An antibody approaching this site has to hold a short stretch of helix and loop crowded with charged side chains. Glutamates and arginines sit close together, among exposed backbone groups and a little hydrophobic surface. Each polar group that the binder covers gives up water and needs a suitable partner in return.

The target is a LuxR C-terminal-related transcriptional regulator from an unclassified Streptomyces, possibly just one domain of it: MWARAIFDLYWDRATPWPALARAAGSAVTSARQREILHELEAGYSQQQAARRLGLAERTVTKELAELRSELRARTLYQVMAWWGRSTERQLP

The starting binder is an antibody Fv: VH: EVQLVESGGGLVQPGGSLRLSCAASGFTFSKYNMNWVRQAPGKGLEWVSYISKSGKVMYYADSVKGRFTISRDNAKNSLYLQMNSLRAEDTAVYYCAREDVDKNFAMYMDHWGQGTLVTVSS VL: DIQLTQSPSSLSASVGDRVTITCQASQDIDSYVNWYQQKPGKAPKLLIYDASKLHTGVPSRFSGSGSGTDFTFTISSLQPEDIATYYCQQDYSNSTLTFGGGTKVEIK

Every structure here is a prediction, and every verdict on binding is inferred from those structures, with nothing measured. Numbering runs sequentially along each chain, without an antibody numbering scheme. Binder residues are marked heavy-chain or light-chain, and unmarked residues belong to the target.

At the outset, heavy-chain CDR-H2 lies against helical E66, E70 and L71, while CDR-H3 and light-chain CDR-L3 surround the loop residues R72 and R74. Each trial makes swaps in the parent sequence, meaning the best design so far, and is compared with it.

Trial 1 combines heavy-chain Y50A/S54I/Y59W with light-chain Y92W. In CDR-H2, heavy-chain Y50 and Y59 pack against R72 and hydrogen-bond to the backbone of E70 and L71 respectively, while heavy-chain S54 bonds to E70. In CDR-L3, the backbone of light-chain Y92 bonds to R74. The prediction reads as probably a neutral change, so the parent sequence stays. The alanine hardly reaches R72, and the tryptophans pack without the old hydrogen bonds. The isoleucine keeps a backbone bond to E70. A new bond from heavy-chain N35 to R72 may help offset the losses.

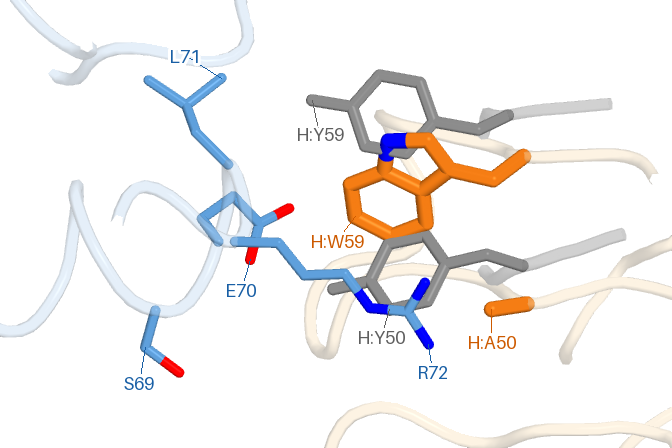
Heavy-chain Y59W and Y50A beside S69, E70, L71 and R72, with old side chains gray, new ones orange and target residues blue. Each close-up shows one of several predicted models, with close polar atoms joined by dashes; only those that persist from model to model count as bonds in the text.

Trial 2 pairs heavy-chain S54N with light-chain D91N. The serine hydrogen-bonds to E70, and the aspartate, in CDR-L3, forms a salt bridge with R74. The predicted grip is no tighter or looser than before, and neither swap is kept. The heavy-chain asparagine still bonds to E70, while the light-chain one trades the salt bridge for a hydrogen bond to R72. One polar contact appears to stand in for another.

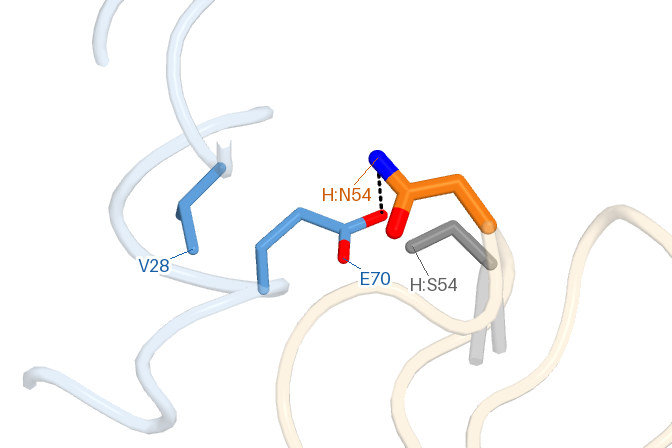
Heavy-chain S54N near V28 and E70.

Trial 3 makes heavy-chain V57R and light-chain L97W. The CDR-H2 valine touches V28, E70 and L71, and the CDR-L3 leucine rests against R72. The computed outcome for engagement is an improvement, and this becomes the parent sequence. The new arginine keeps E70 and L71 but leaves V28. The tryptophan packs against R72, which also gains a bond from heavy-chain N35. A broad aromatic face suits arginine's flat, charged tip, a plausible explanation, although the swaps are not separated here.

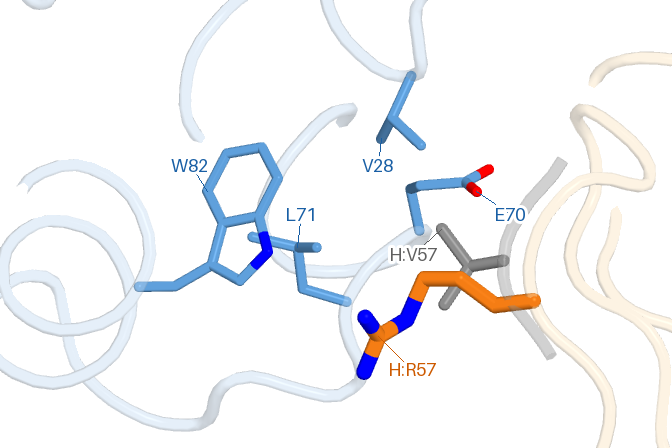
Heavy-chain V57R with V28, E70, L71 and W82.

Trial 4 brings together heavy-chain S52G/S54L and light-chain Y32I/Y92I. Both CDR-H2 serines hydrogen-bond to E70. Light-chain Y32, in CDR-L1, packs against R74, which light-chain Y92 only grazes. The model flags a possible large loss of affinity, and the swaps are dropped. It cannot place this variant reliably, so there are no new contacts to read. Removing both hydroxyls may leave E70 short of partners, but the light-chain swaps could also contribute.

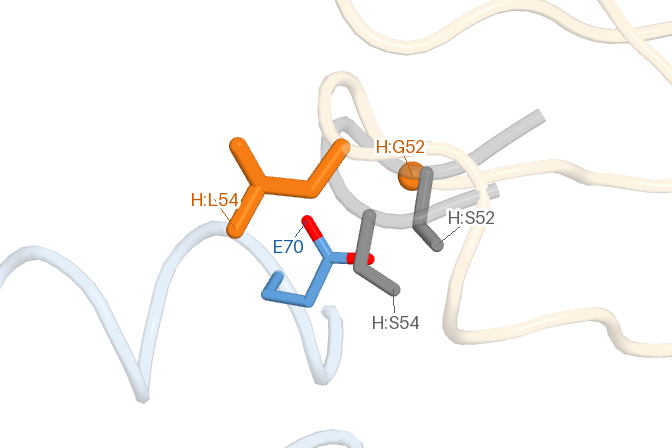
Heavy-chain S54L and S52G beside E70.

Trial 5 tests heavy-chain M107Y with light-chain D91T. The CDR-H3 methionine packs against R72, and the aspartate holds R74 through its charge and its backbone. Affinity is expected to be on a par with the parent sequence, which stays. The tyrosine hydrogen-bonds to the backbone of R68 and A73 and packs more widely, but the threonine scarcely meets R74. Gain and loss may cancel.

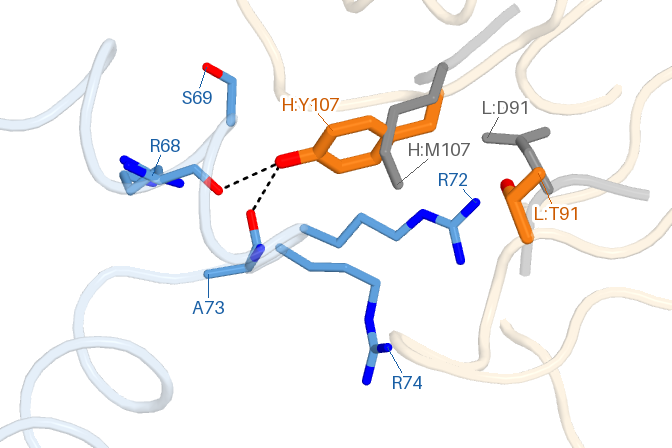
Heavy-chain M107Y and light-chain D91T among R68, S69, R72, A73 and R74.

Trial 6 joins heavy-chain E99N to light-chain Y32A. The CDR-H3 glutamate forms a salt bridge with R72, and the tyrosine lies against R74. The interface is predicted to bind far worse, so neither swap is kept. No trustworthy arrangement of the complex emerges. Losing the negative charge beside an enclosed R72 is a reasonable suspect, though this trial cannot distinguish that from losing the ring.

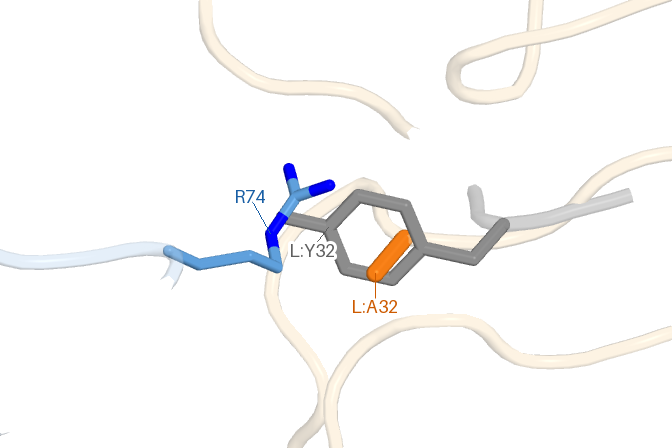
Light-chain Y32A beside R74.

Trial 7 uses heavy-chain R57V/V101K/M107Y and light-chain D91T. Heavy-chain R57 touches E70 and L71, heavy-chain V101 in CDR-H3 brushes S69, heavy-chain M107 meets R72, and light-chain D91 pairs with R74. The prediction marks this as probably a better binder, and all the swaps enter the parent sequence. The restored valine regains V28, the lysine bonds to S69, and the tyrosine again bonds to the R68 and A73 backbone. The threonine stays marginal. Heavy-chain K53 recovers a salt bridge with E66. Comparison with trial 5 suggests that the valine, the lysine or both tip the balance.

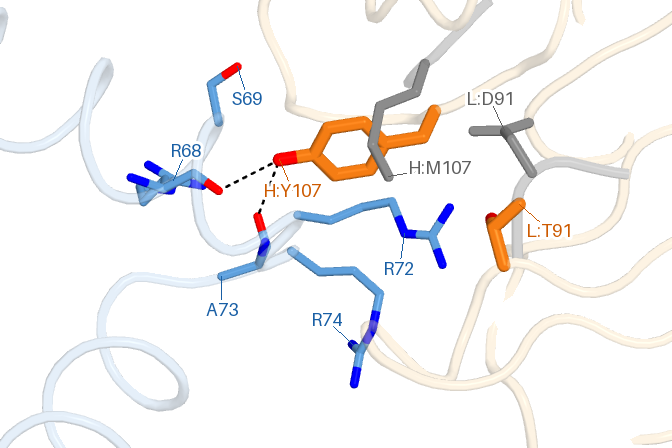
Heavy-chain M107Y and light-chain D91T with R68, S69, R72, A73 and R74.

Trial 8 makes heavy-chain S52R/Y59K/E99R/F105L. The serine bonds to E70, the tyrosine contacts L71 and R72, the glutamate pairs with R72, and the CDR-H3 phenylalanine covers A65, R68 and R74. The modelled grip is far looser than before, and the variant is set aside. Its placement is too uncertain to interpret. Adding positive charge around R72 while removing its acidic partner is probably unfavorable, and arginine may not fit the serine's space.

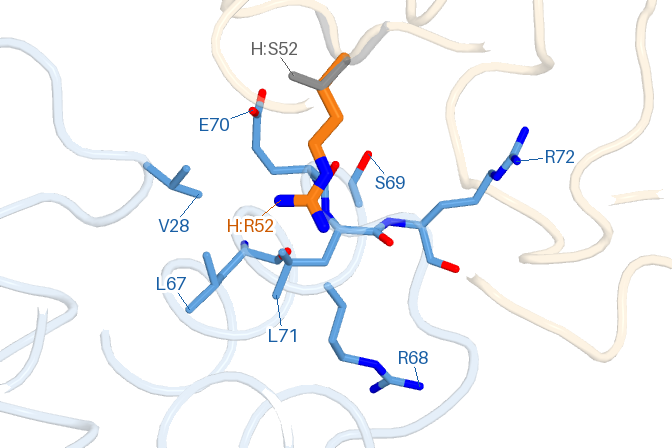
Heavy-chain S52R, with the variant laid onto the earlier design's pose, near V28 and the stretch from L67 to R72.

Trial 9 pairs heavy-chain E99D with light-chain Y32A. The glutamate packs against R72 and forms a salt bridge with it, while the tyrosine contacts R74. The predicted result for engagement is an improvement, giving a new parent sequence. The shorter aspartate keeps the bridge, and alanine still touches R74. Light-chain D30 now pairs with R74, perhaps using room freed by the ring, and the light-chain Y92 backbone bonds to Q78. Since trial 6 shares the alanine, the missing acid looks the likelier problem there, although the parent sequences differ.

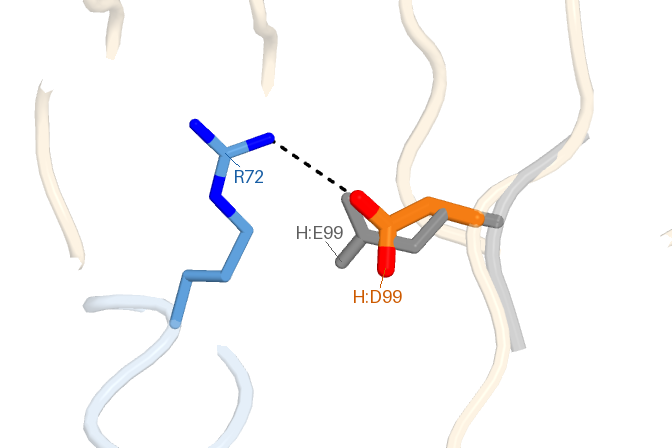
Heavy-chain E99D beside R72.

Trial 10 makes heavy-chain K101F/Y107E. In the current model the lysine only skims S69, while the tyrosine bonds to the R68 and A73 backbone and packs along R72 to R74. The prediction flags a possible affinity loss, and the parent sequence stays. The phenylalanine packs against S69, but the glutamate merely touches R72, with no salt bridge. An acid near an arginine need not pair with it, and here it probably cannot replace the tyrosine's contacts.

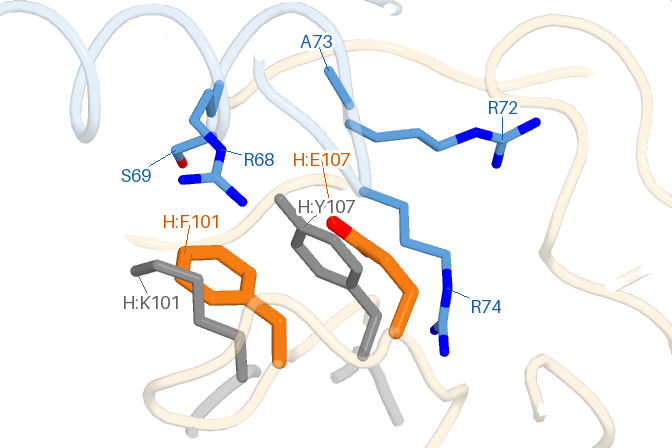
Heavy-chain Y107E and K101F near R68, S69, R72, A73 and R74.

Trial 11 combines heavy-chain Y107K with light-chain N94Y. The tyrosine spans the backbone of R68 and A73, and the CDR-L3 asparagine bonds to the L71 backbone and, through its own backbone, to R72. Affinity is expected to fall far below that of the parent sequence, which is retained. The new tyrosine reaches Q78, W82 and R85 but gives up the L71 bond. The lysine touches only R72, and the heavy-chain D99 salt bridge disappears. Disruption around R72 seems to outweigh the extra reach.

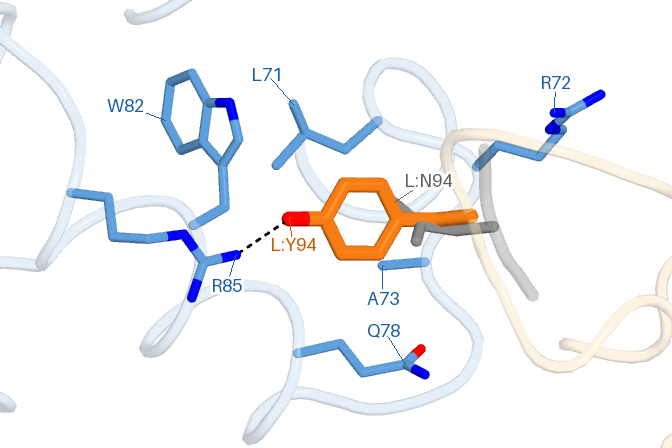
Light-chain N94Y with L71, R72, A73, Q78, W82 and R85.

Trial 12 tests heavy-chain N33F/Y50F/S54D with light-chain Y92S. Heavy-chain N33, in CDR-H1, bonds to the S69 backbone, heavy-chain Y50 to that of S69 and E70, and heavy-chain S54 to E70. Light-chain Y92 packs against R74 and bonds to Q78. The interface is computed to bind far worse, and the swaps are discarded. Both phenylalanines pack without hydrogen bonds, the new serine leaves R74, and the heavy-chain K53 bridge to E66 goes. The aspartate sits close to E70, so repulsion probably adds to these losses.

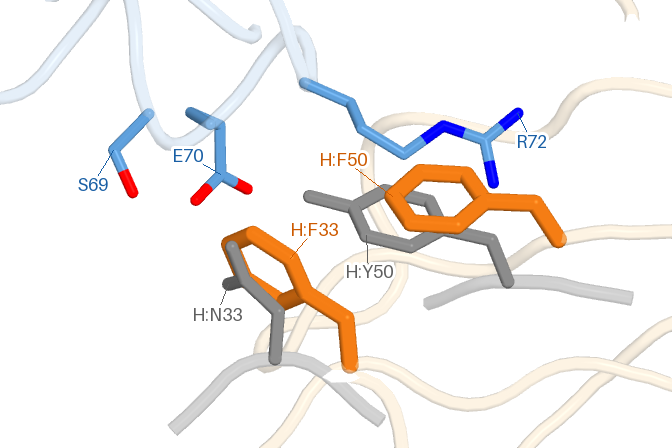
Heavy-chain Y50F and N33F beside S69, E70 and R72.

Trial 13 pairs heavy-chain F105W with light-chain W97I. The phenylalanine covers A65, R68 and R74, and the tryptophan lies against R72. The model suggests a probably neutral change, leaving the parent sequence in place. The larger heavy-chain ring adds S69, and isoleucine still packs against R72, though heavy-chain N35 loses its bond there. Either both positions tolerate other hydrophobic shapes, or the effects offset each other.

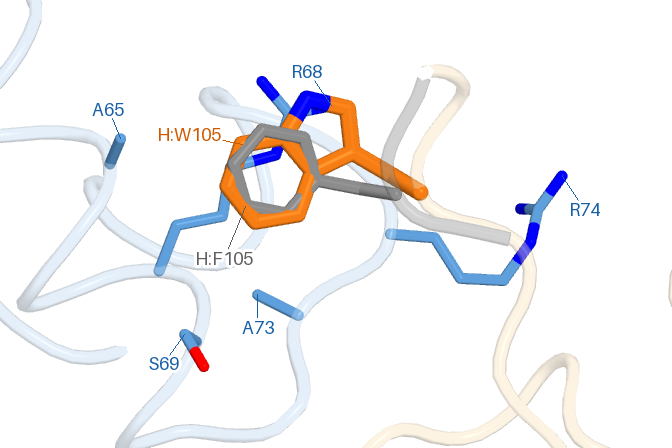
Heavy-chain F105W with A65, R68, S69, A73 and R74.

Trial 14 makes heavy-chain N35Y and light-chain N94F. The CDR-H1 asparagine bonds to R72, and the light-chain asparagine to L71 and R72. The predicted grip is looser than before, so neither is kept. The tyrosine only packs against R72. The phenylalanine keeps the backbone bond to R72 and reaches A73 and Q78, but loses L71. As in trial 11, a ring seems a poor exchange for this light-chain amide, though neither trial isolates it.

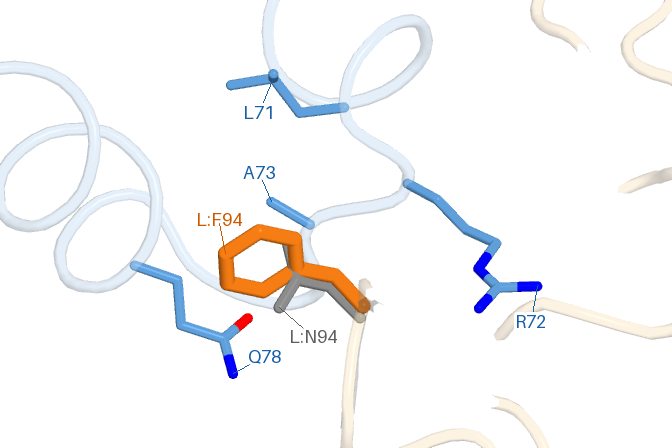
Light-chain N94F near L71, R72, A73 and Q78.

Trial 15 joins heavy-chain Y50V to light-chain W97F. Both original rings pack against R72, and the tyrosine also bonds to the S69 and E70 backbone. The modelled outcome for engagement is a loss, and the parent sequence stays. Valine makes neither bond and hardly reaches R72, while phenylalanine still packs there. Shrinking both residues may loosen the enclosure of R72. Alanine at heavy-chain 50 is tolerated in trial 1, however, so the cost appears to depend on its surroundings.

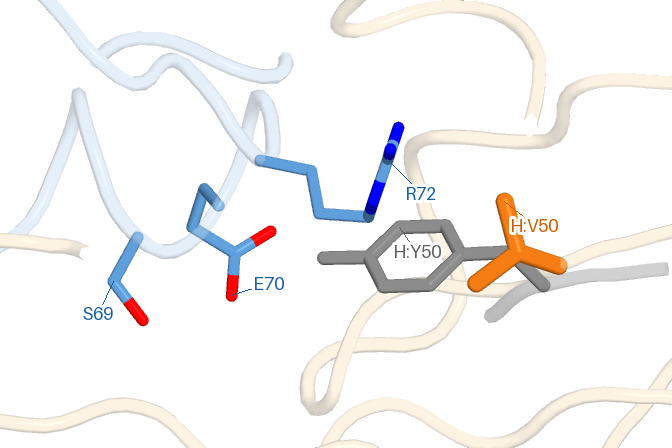
Heavy-chain Y50V beside S69, E70 and R72.

Trial 16 tests heavy-chain N35D with light-chain D30E. The asparagine hydrogen-bonds to R72, and the CDR-L1 aspartate pairs with R74. The prediction suggests little effect on affinity, and the swaps are not adopted. Both new acids form salt bridges with those same arginines. R72 already has heavy-chain D99, so another acid may only just repay the cost of shedding its water.

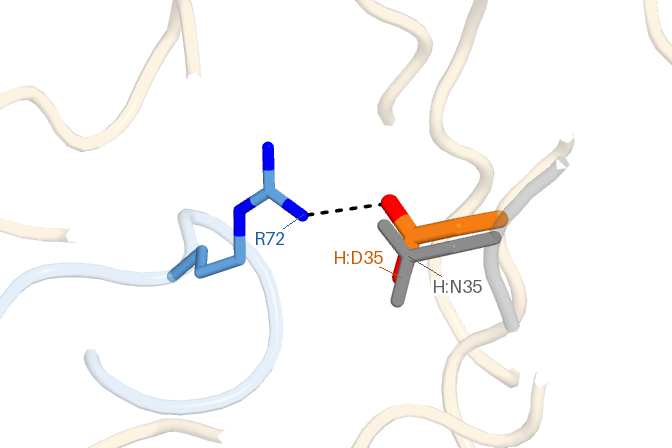
Heavy-chain N35D beside R72.

The best design overall comes from trial 9. It carries heavy-chain E99D/V101K/M107Y and light-chain Y32A/D91T/L97W, has a confidently modelled interface, and is predicted to bind far better than the start.

Its sequence is: VH: EVQLVESGGGLVQPGGSLRLSCAASGFTFSKYNMNWVRQAPGKGLEWVSYISKSGKVMYYADSVKGRFTISRDNAKNSLYLQMNSLRAEDTAVYYCARDDKDKNFAYYMDHWGQGTLVTVSS VL: DIQLTQSPSSLSASVGDRVTITCQASQDIDSAVNWYQQKPGKAPKLLIYDASKLHTGVPSRFSGSGSGTDFTFTISSLQPEDIATYYCQQTYSNSTWTFGGGTKVEIK

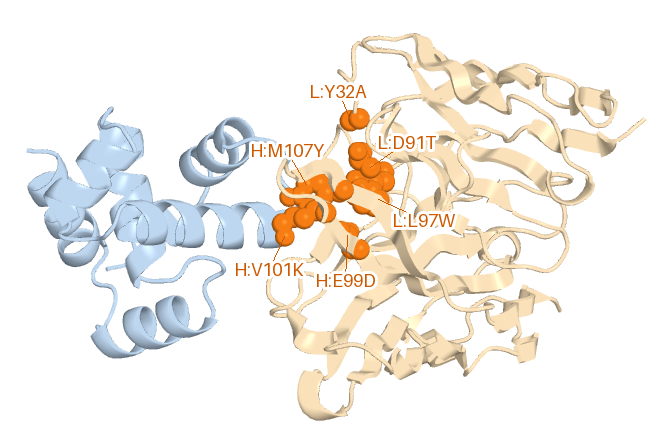
The whole final complex, with the target pale blue, the binder pale orange and side chains that differ from the start as orange spheres.

The predictions favor a binder built around R72, with an acid at heavy-chain 99, a polar partner at heavy-chain 35, and packing from heavy-chain 50, 59 and 107 and light-chain 97. Tyrosines suit those heavy-chain packing positions because they also bond to exposed target backbone, as do the asparagines at heavy-chain 33 and light-chain 94. For R74, the favored arrangement is an acid at light-chain 30, a small residue at light-chain 32 and an aromatic ring at heavy-chain 105. On the acidic side, small neutral donors at heavy-chain 52 and 54 serve E70, heavy-chain K53 meets E66, and heavy-chain V57 covers V28 and L71.

The predictions argue against removing the heavy-chain 99 acid, putting either charge at heavy-chain 107, placing an acid beside E70, or trading backbone-binding asparagines for bulky rings. Because every trial changes several residues, these preferences remain inferences from combinations.